Client: The target is a DUF2188 domain-containing protein, with this sequence: MSEADTVQTWLVERSYDDRGLVTLVYATPDGERYVRREVAMNVLRRSPATAAREIEADTLEPTPESERERYAAEADRVRENNAPDDEI

The starting antibody Fv, with VH and VL each numbered sequentially, is: VH: EVQLVQSGAEVKKPGSSVKVSCKASGGTFSKRAISWVRQAPGQGLEWMGVIFPAIDYTNYAQKFQGRVTITADESTSTAYMELSSLRSEDTAVYYCARRRGSIRALVYWGQGTLVTVSS VL: NFMLTQPHSVSESPGKTVTISCTRSSGYILNPYLQWYQQRPGSAPTTVIYEGNKRPSGVPDRFSGSIDSSSNSASLTISGLKTEDEADYYCQSDDNIGPNVVFGGGTKLTVL

Here is the predicted structure of the unmutated complex.
Amino acid sequence: MSEADTVQTWLVERSYDDRGLVTLVYATPDGERYVRREVAMNVLRRSPATAAREIEADTLEPTPESERERYAAEADRVRENNAPDDEI
Amino acid sequence: EVQLVQSGAEVKKPGSSVKVSCKASGGTFSKRAISWVRQAPGQGLEWMGVIFPAIDYTNYAQKFQGRVTITADESTSTAYMELSSLRSEDTAVYYCARRRGSIRALVYWGQGTLVTVSS
Amino acid sequence: NFMLTQPHSVSESPGKTVTISCTRSSGYILNPYLQWYQQRPGSAPTTVIYEGNKRPSGVPDRFSGSIDSSSNSASLTISGLKTEDEADYYCQSDDNIGPNVVFGGGTKLTVL
Repeated sequence: MSEADTVQTWLVERSYDDRGLVTLVYATPDGERYVRREVAMNVLRRSPATAAREIEADTLEPTPESERERYAAEADRVRENNAPDDEI
Repeated sequence: EVQLVQSGAEVKKPGSSVKVSCKASGGTFSKRAISWVRQAPGQGLEWMGVIFPAIDYTNYAQKFQGRVTITADESTSTAYMELSSLRSEDTAVYYCARRRGSIRALVYWGQGTLVTVSS
Repeated sequence: NFMLTQPHSVSESPGKTVTISCTRSSGYILNPYLQWYQQRPGSAPTTVIYEGNKRPSGVPDRFSGSIDSSSNSASLTISGLKTEDEADYYCQSDDNIGPNVVFGGGTKLTVL
């Protein structure tokens, strides 16, 4: 059911700049696909990021080969230490 | 290079307010975040809050919520921190601080402003 | 919220190596979110390590930083200790999205 429409992804990167814009990266558990979002910090404080997100499969991009192992490892770490809905 | 110059030392009575200024000069300073950090005598650094002028957002440490107001005046390149309902425990050196470009650390620090709260 | 715990003091002789630890109570220490500051008496802090292991221009390469994910801790290592390294050292991180900054309690380094 979810395989046709959405894929579970995990937060593997987060950073903010001195203007207050936050970059979030969510990746599939195998690290092969990802999505990147930029969100204003005050928006995230009202709607916090969660450890996992269900993302439509066709919006995901292929992870650069140099990042795939790192994203897979971080996705595993986040999943092992958080419930999907945990705010992180 | 960016310099942060703060207003002079102040002596205040309990229950009053203090407003410390932090003027930026040199380099790019418009619409960049300014943090405020204090240090009581013989103690560690304590973050108070930050303003992000570019997104009109101000955030305060929970300990100071309701007593602190941080503002920025872009026309004078000056940030302000106002702390109300002062107590003796608020005696400290108050610093403003900024990041340098893409470096995530607070690199530029003001010289500090001693605020003494005494009866 | 979380806390960053540092030893209150450390001491070591000139020429030796010292390591100052910084342990996060909840959440994870990540390289992008971990900084180290040096503060000498009467002066504002200065950055010696940012983003876990990077040095600003002008900081000697005998200063280094590392993260140990298994213990959820960071370390500042100063090799070839000099008397000028005697100072207070603070680690600093922020919460998950920022901008809530937390400082460690500070470590007084004595060079004997």

Consultant: Every structure and outcome here is a prediction, with no measured affinity behind it.

Client: The first step is VH A33S + VH R99M + VL I97F. What happens?

Consultant: The modelled interface improves, and this becomes the parent sequence. VH M99 trades arginine's hydrogen bond to the target Y16 backbone for packing along target Y16, D17 and D18. VL F97 still touches target R14 and also reaches I88, while VH S33 keeps alanine's packing and backbone hydrogen bond with target D18. Broader packing may explain the gain, but no single mutation can be credited.

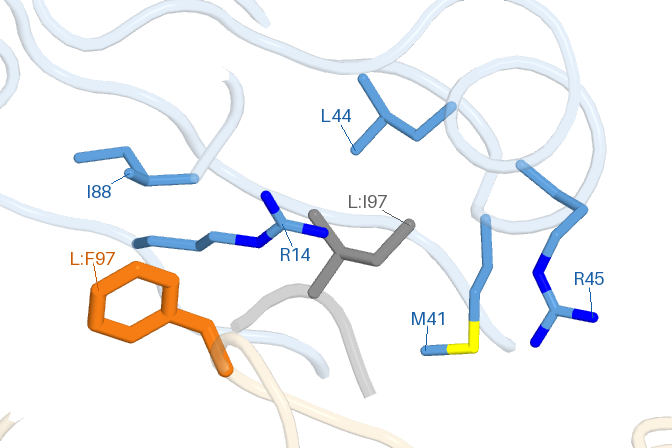
VL I97F, with the old side chain gray, the new one orange, and target residues including R14 and I88 blue. Here and below, any dashes link polar atoms that lie close in one sampled model; some don't hold up in repeat predictions, and the text doesn't count them.

Client: What about VH A54G + VH M99R + VL P99I?

Consultant: That scores far below the parent sequence, which stays. Beforehand, VH A54 rests against target R19, VH M99 against target Y16 through D18, and VL P99 against target M41. The variant cannot be placed reliably on the target, so there are no new contacts to explain the loss.

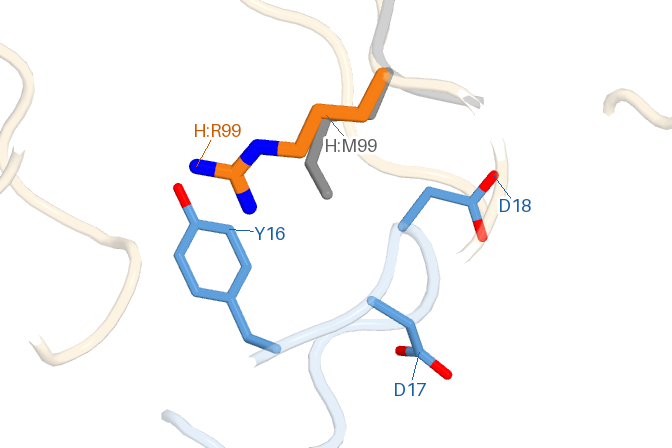
VH M99R, overlaid on the parent's pose, beside target Y16, D17 and D18.

Client: And VH Y57D + VH N59I + VL Y28T?

Consultant: A predicted loss, so they are dropped. VH D57 forms a salt bridge with target R45 but gives up tyrosine's packing on target M41. VH I59 loses asparagine's hydrogen bond to target R45, VL T28 leaves target N81, and VL Y33 stops bonding to target R14. The new charge pair apparently cannot cover these losses.

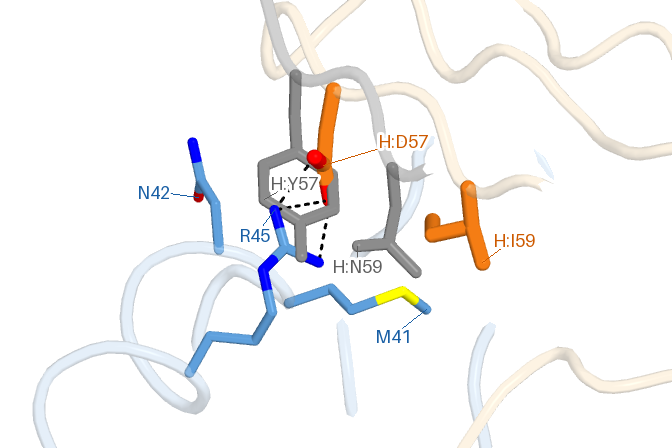
VH Y57D + VH N59I with target M41, N42 and R45.

Client: How does VH R32P + VH S33T + VH A54Q fare?

Consultant: The modelled interface deteriorates, and the parent sequence stands. Proline removes VH R32's salt bridge to target D18 and its packing on D18 and R19. VH T33 still contacts target D18, and VH Q54 target R19. Losing the arginine is a plausible cause, although VH R98 picks up a salt bridge to target D18.

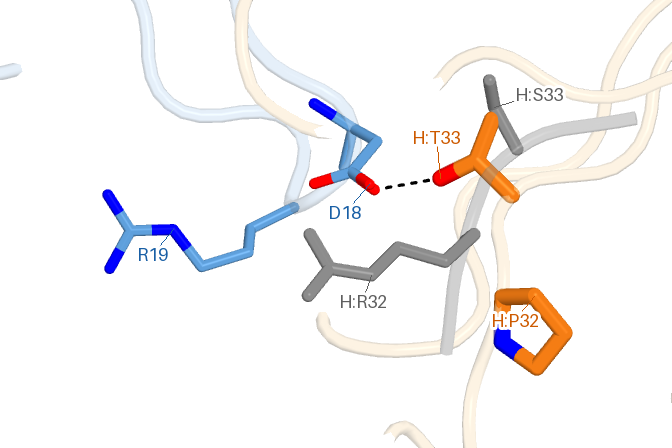
VH R32P + VH S33T near target D18 and R19.

Client: What of VH R32S + VL Y33A + VL D94T?

Consultant: A large predicted loss, and none is kept. The VH R32 salt bridge to target D18 disappears, as do hydrogen bonds from VL Y33 to the target R14 backbone and from VL D94 to target Y16. Stripping polar contacts from both chains probably adds up, though the individual shares are unclear.

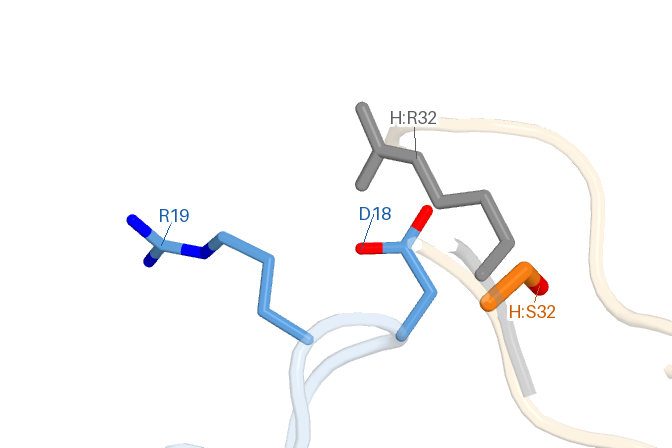
VH R32S beside target D18 and R19.

Client: What does VH I55V do?

Consultant: It is expected to help, and is carried forward. This CDR-H2 residue keeps its contact with target G20 and its backbone hydrogen bond to target N42, while its other packing shifts from target M41 and N42 to A40. Valine, one carbon smaller, may fit more comfortably against that glycine and alanine.

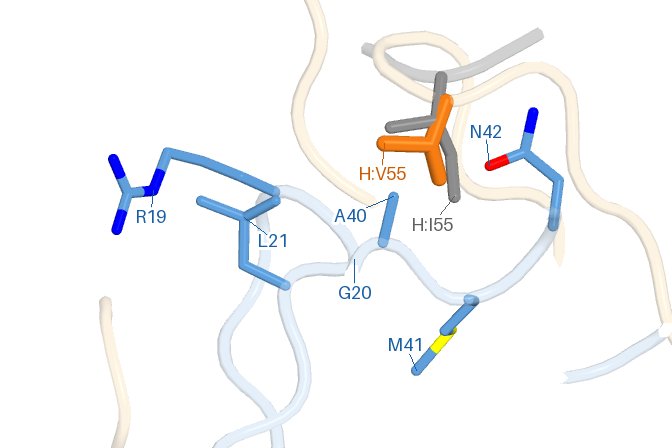
VH I55V among target G20, A40, M41 and N42.

Client: And VL N96P?

Consultant: It scores level with the parent sequence and is not adopted. The backbone hydrogen bond from VL N96 to target R14 goes, and proline only grazes that residue, suggesting the bond is dispensable.

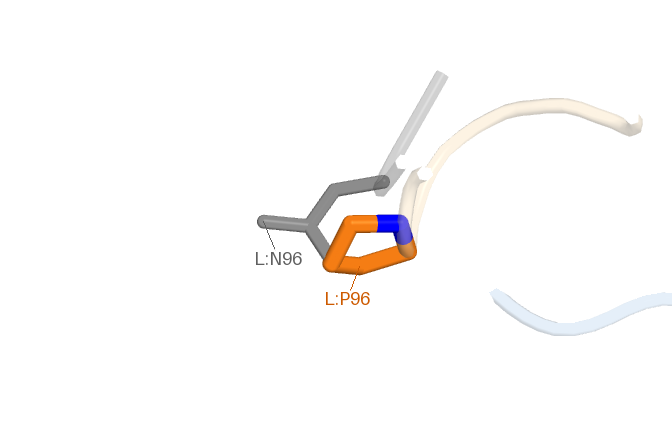
VL N96P, with the parent overlaid on the new pose and no target residue close enough to draw.

Client: How about VL N31R?

Consultant: The prediction is essentially unchanged, so asparagine stays. Neither side chain makes lasting contact with the target from this CDR-L1 position, so the added charge seems to find no partner.

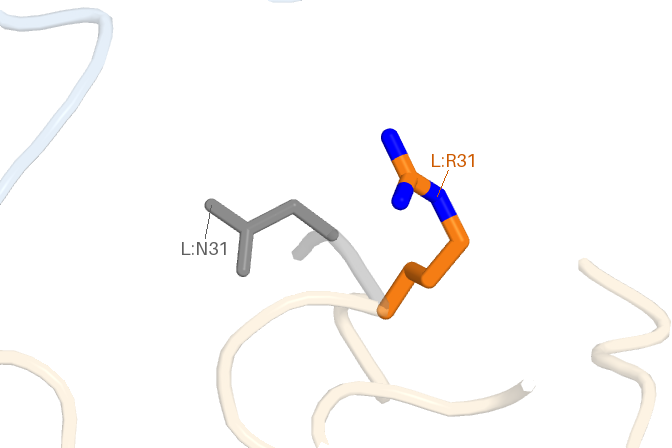
VL N31R, with the parent overlaid on the new pose and no target residue within drawing range.

Client: What comes of VL Y28A?

Consultant: Neither a predicted gain nor a loss, and tyrosine is retained. VL Y28 lies against target R77 and N81 and hydrogen-bonds to the latter. Alanine gives all that up, so those contacts appear to contribute little.

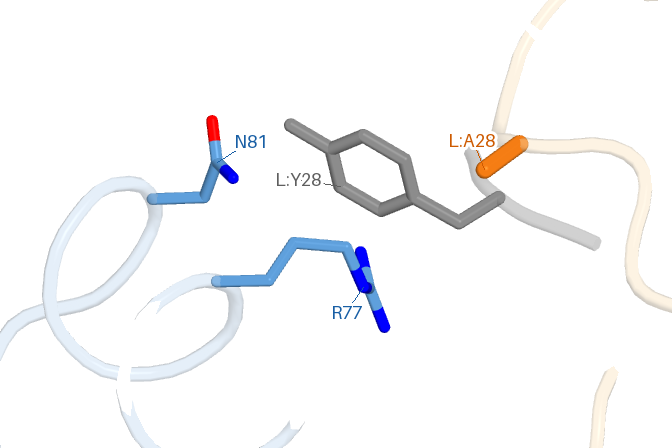
VL Y28A with target R77 and N81.

Client: And VL F97L?

Consultant: A predicted gain, giving a new parent sequence. Phenylalanine touches target I88 and bonds through its backbone to target R14; leucine instead packs against R14. Nearby in CDR-L3, VL N96 gains packing on target R14, and VL D94 on target Y16. The smaller side chain may let the loop settle against this strand.

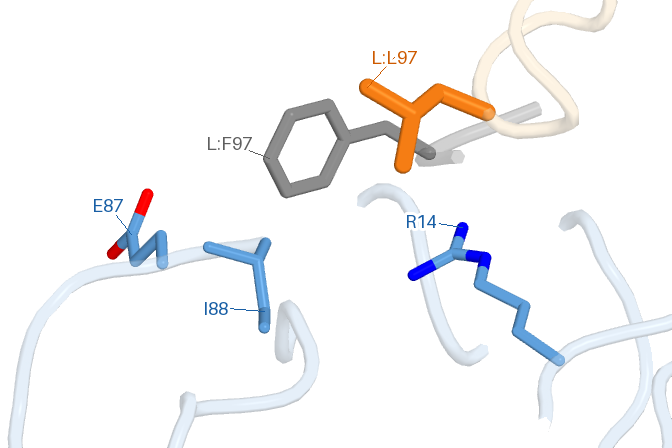
VL F97L near target R14, E87 and I88.

Client: What happens with VL Y28S?

Consultant: It scores below the parent sequence and is set aside. Serine touches target R77 as tyrosine does. Elsewhere, VL Y33 gains contacts with target R70, while VH Y57 loses target N42. Since alanine is tolerated here, the contacts do not readily explain the loss.

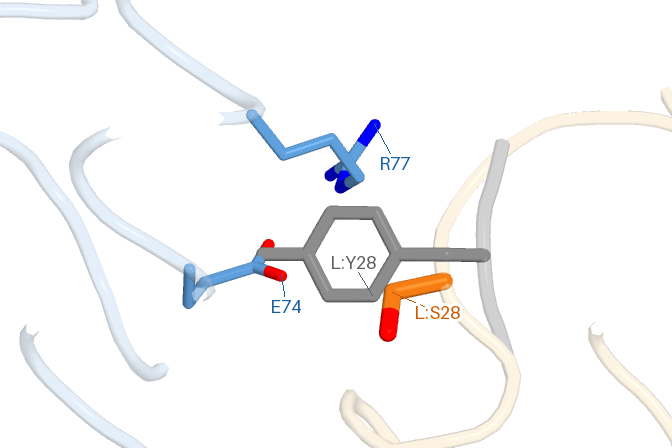
VL Y28S, with the parent overlaid on the new pose, beside target E74 and R77.

Client: How does the step with VH R104I go?

Consultant: The modelled interface holds steady, and arginine stays. Isoleucine preserves this CDR-H3 residue's packing on target Y16 and adds S15, so the positive charge seems unnecessary.

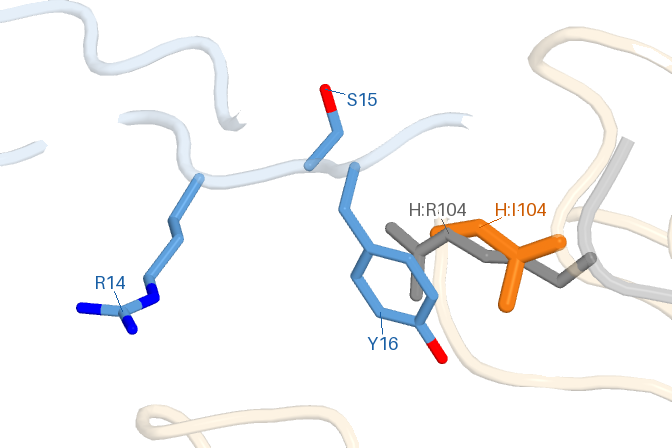
VH R104I alongside target R14, S15 and Y16.

Client: What about VH F52H?

Consultant: It is expected to hurt badly, so phenylalanine remains. VH F52 nestles among target Y16, D18, G20 and M41. Histidine keeps the latter two and hydrogen-bonds to the target G20 backbone, but loses Y16 and D18. VL contacts with target Y16 and R14 also drop away. This site seems to need the larger, nonpolar ring.

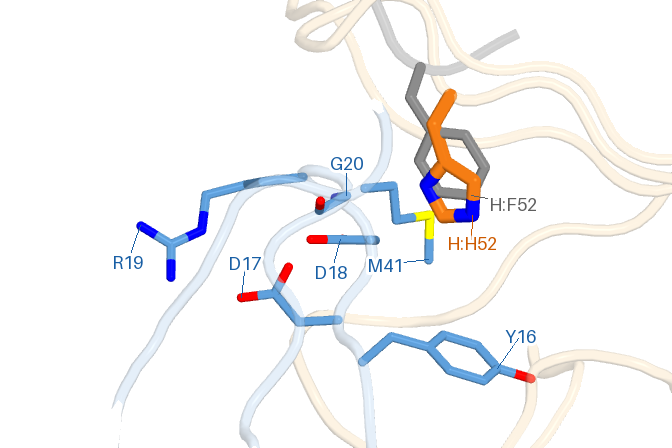
VH F52H amid target Y16, D18, G20 and M41.

Client: And VL D94T alone?

Consultant: The modelled interface deteriorates, so aspartate is kept. VL D94 packs against target Y16, and hydrogen-bonds to it in earlier designs, whereas threonine only brushes it. The branched, neutral side chain may lack the reach or charge that suits this tyrosine.

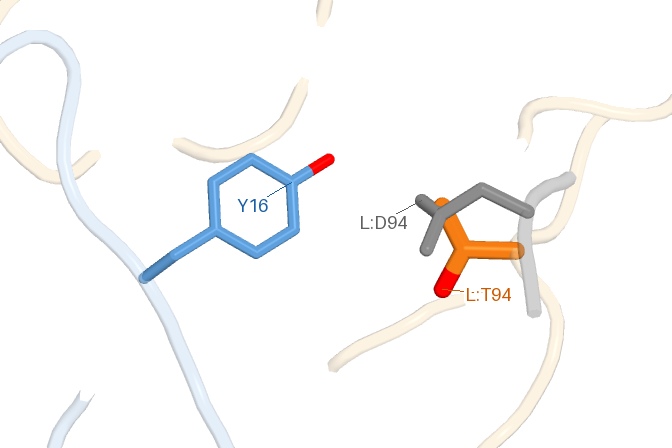
VL D94T next to target Y16.

Client: What does VH V55W bring?

Consultant: A predicted loss, leaving valine in place. Tryptophan still touches target G20 and A40, adds packing on N42 and hydrogen-bonds to the target R19 and G20 backbones, but valine's backbone bond to target N42 is gone. With isoleucine also below valine, a compact residue seems to matter more than extra contacts.

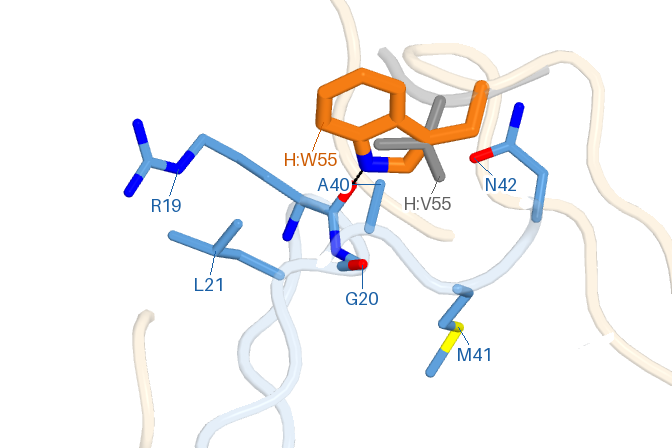
VH V55W among target R19, G20, A40 and N42.

Client: Which design comes out best overall?

Consultant: The one carrying VH A33S + VH I55V + VH R99M + VL I97L, which scores far above the start and has a confidently modelled interface: VH: EVQLVQSGAEVKKPGSSVKVSCKASGGTFSKRSISWVRQAPGQGLEWMGVIFPAVDYTNYAQKFQGRVTITADESTSTAYMELSSLRSEDTAVYYCARMRGSIRALVYWGQGTLVTVSS VL: NFMLTQPHSVSESPGKTVTISCTRSSGYILNPYLQWYQQRPGSAPTTVIYEGNKRPSGVPDRFSGSIDSSSNSASLTISGLKTEDEADYYCQSDDNLGPNVVFGGGTKLTVL

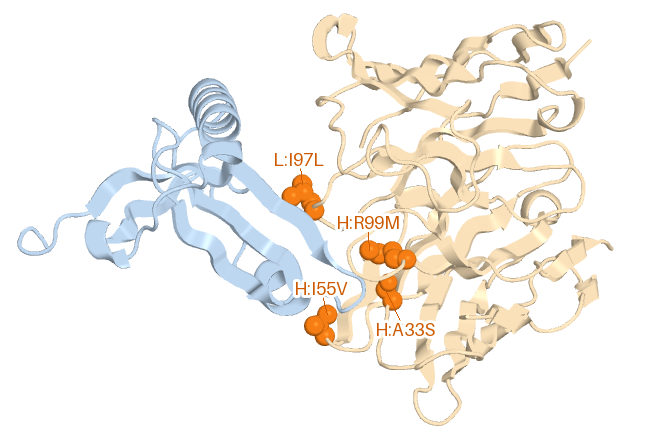
The whole final complex, with the target pale blue, the binder pale orange and side chains that differ from the start as orange spheres.

Client: So what does this target want from a binder?

Consultant: The predictions favor covering target R14 through G20, together with A40, M41, N42 and R45. That means a nonpolar aromatic at VH 52, compact valine at VH 55, leucine at VL 97 against target R14, and aspartate at VL 94 against target Y16.

Less certainly, since the evidence comes from combined mutations, they favor VH R32 and VH S33 at target D18, flexible VH M99 along target Y16 through D18, VH Y57 and VL P99 on target M41, and VL Y33 bonding to the target R14 backbone.

VH 104, VL 31 and VL 96 tolerate the mutations tried, and VL 28 tolerates alanine but not serine. The predictions argue against bulk at VH 55, histidine at VH 52, threonine at VL 94, and trading central packing for a new polar contact.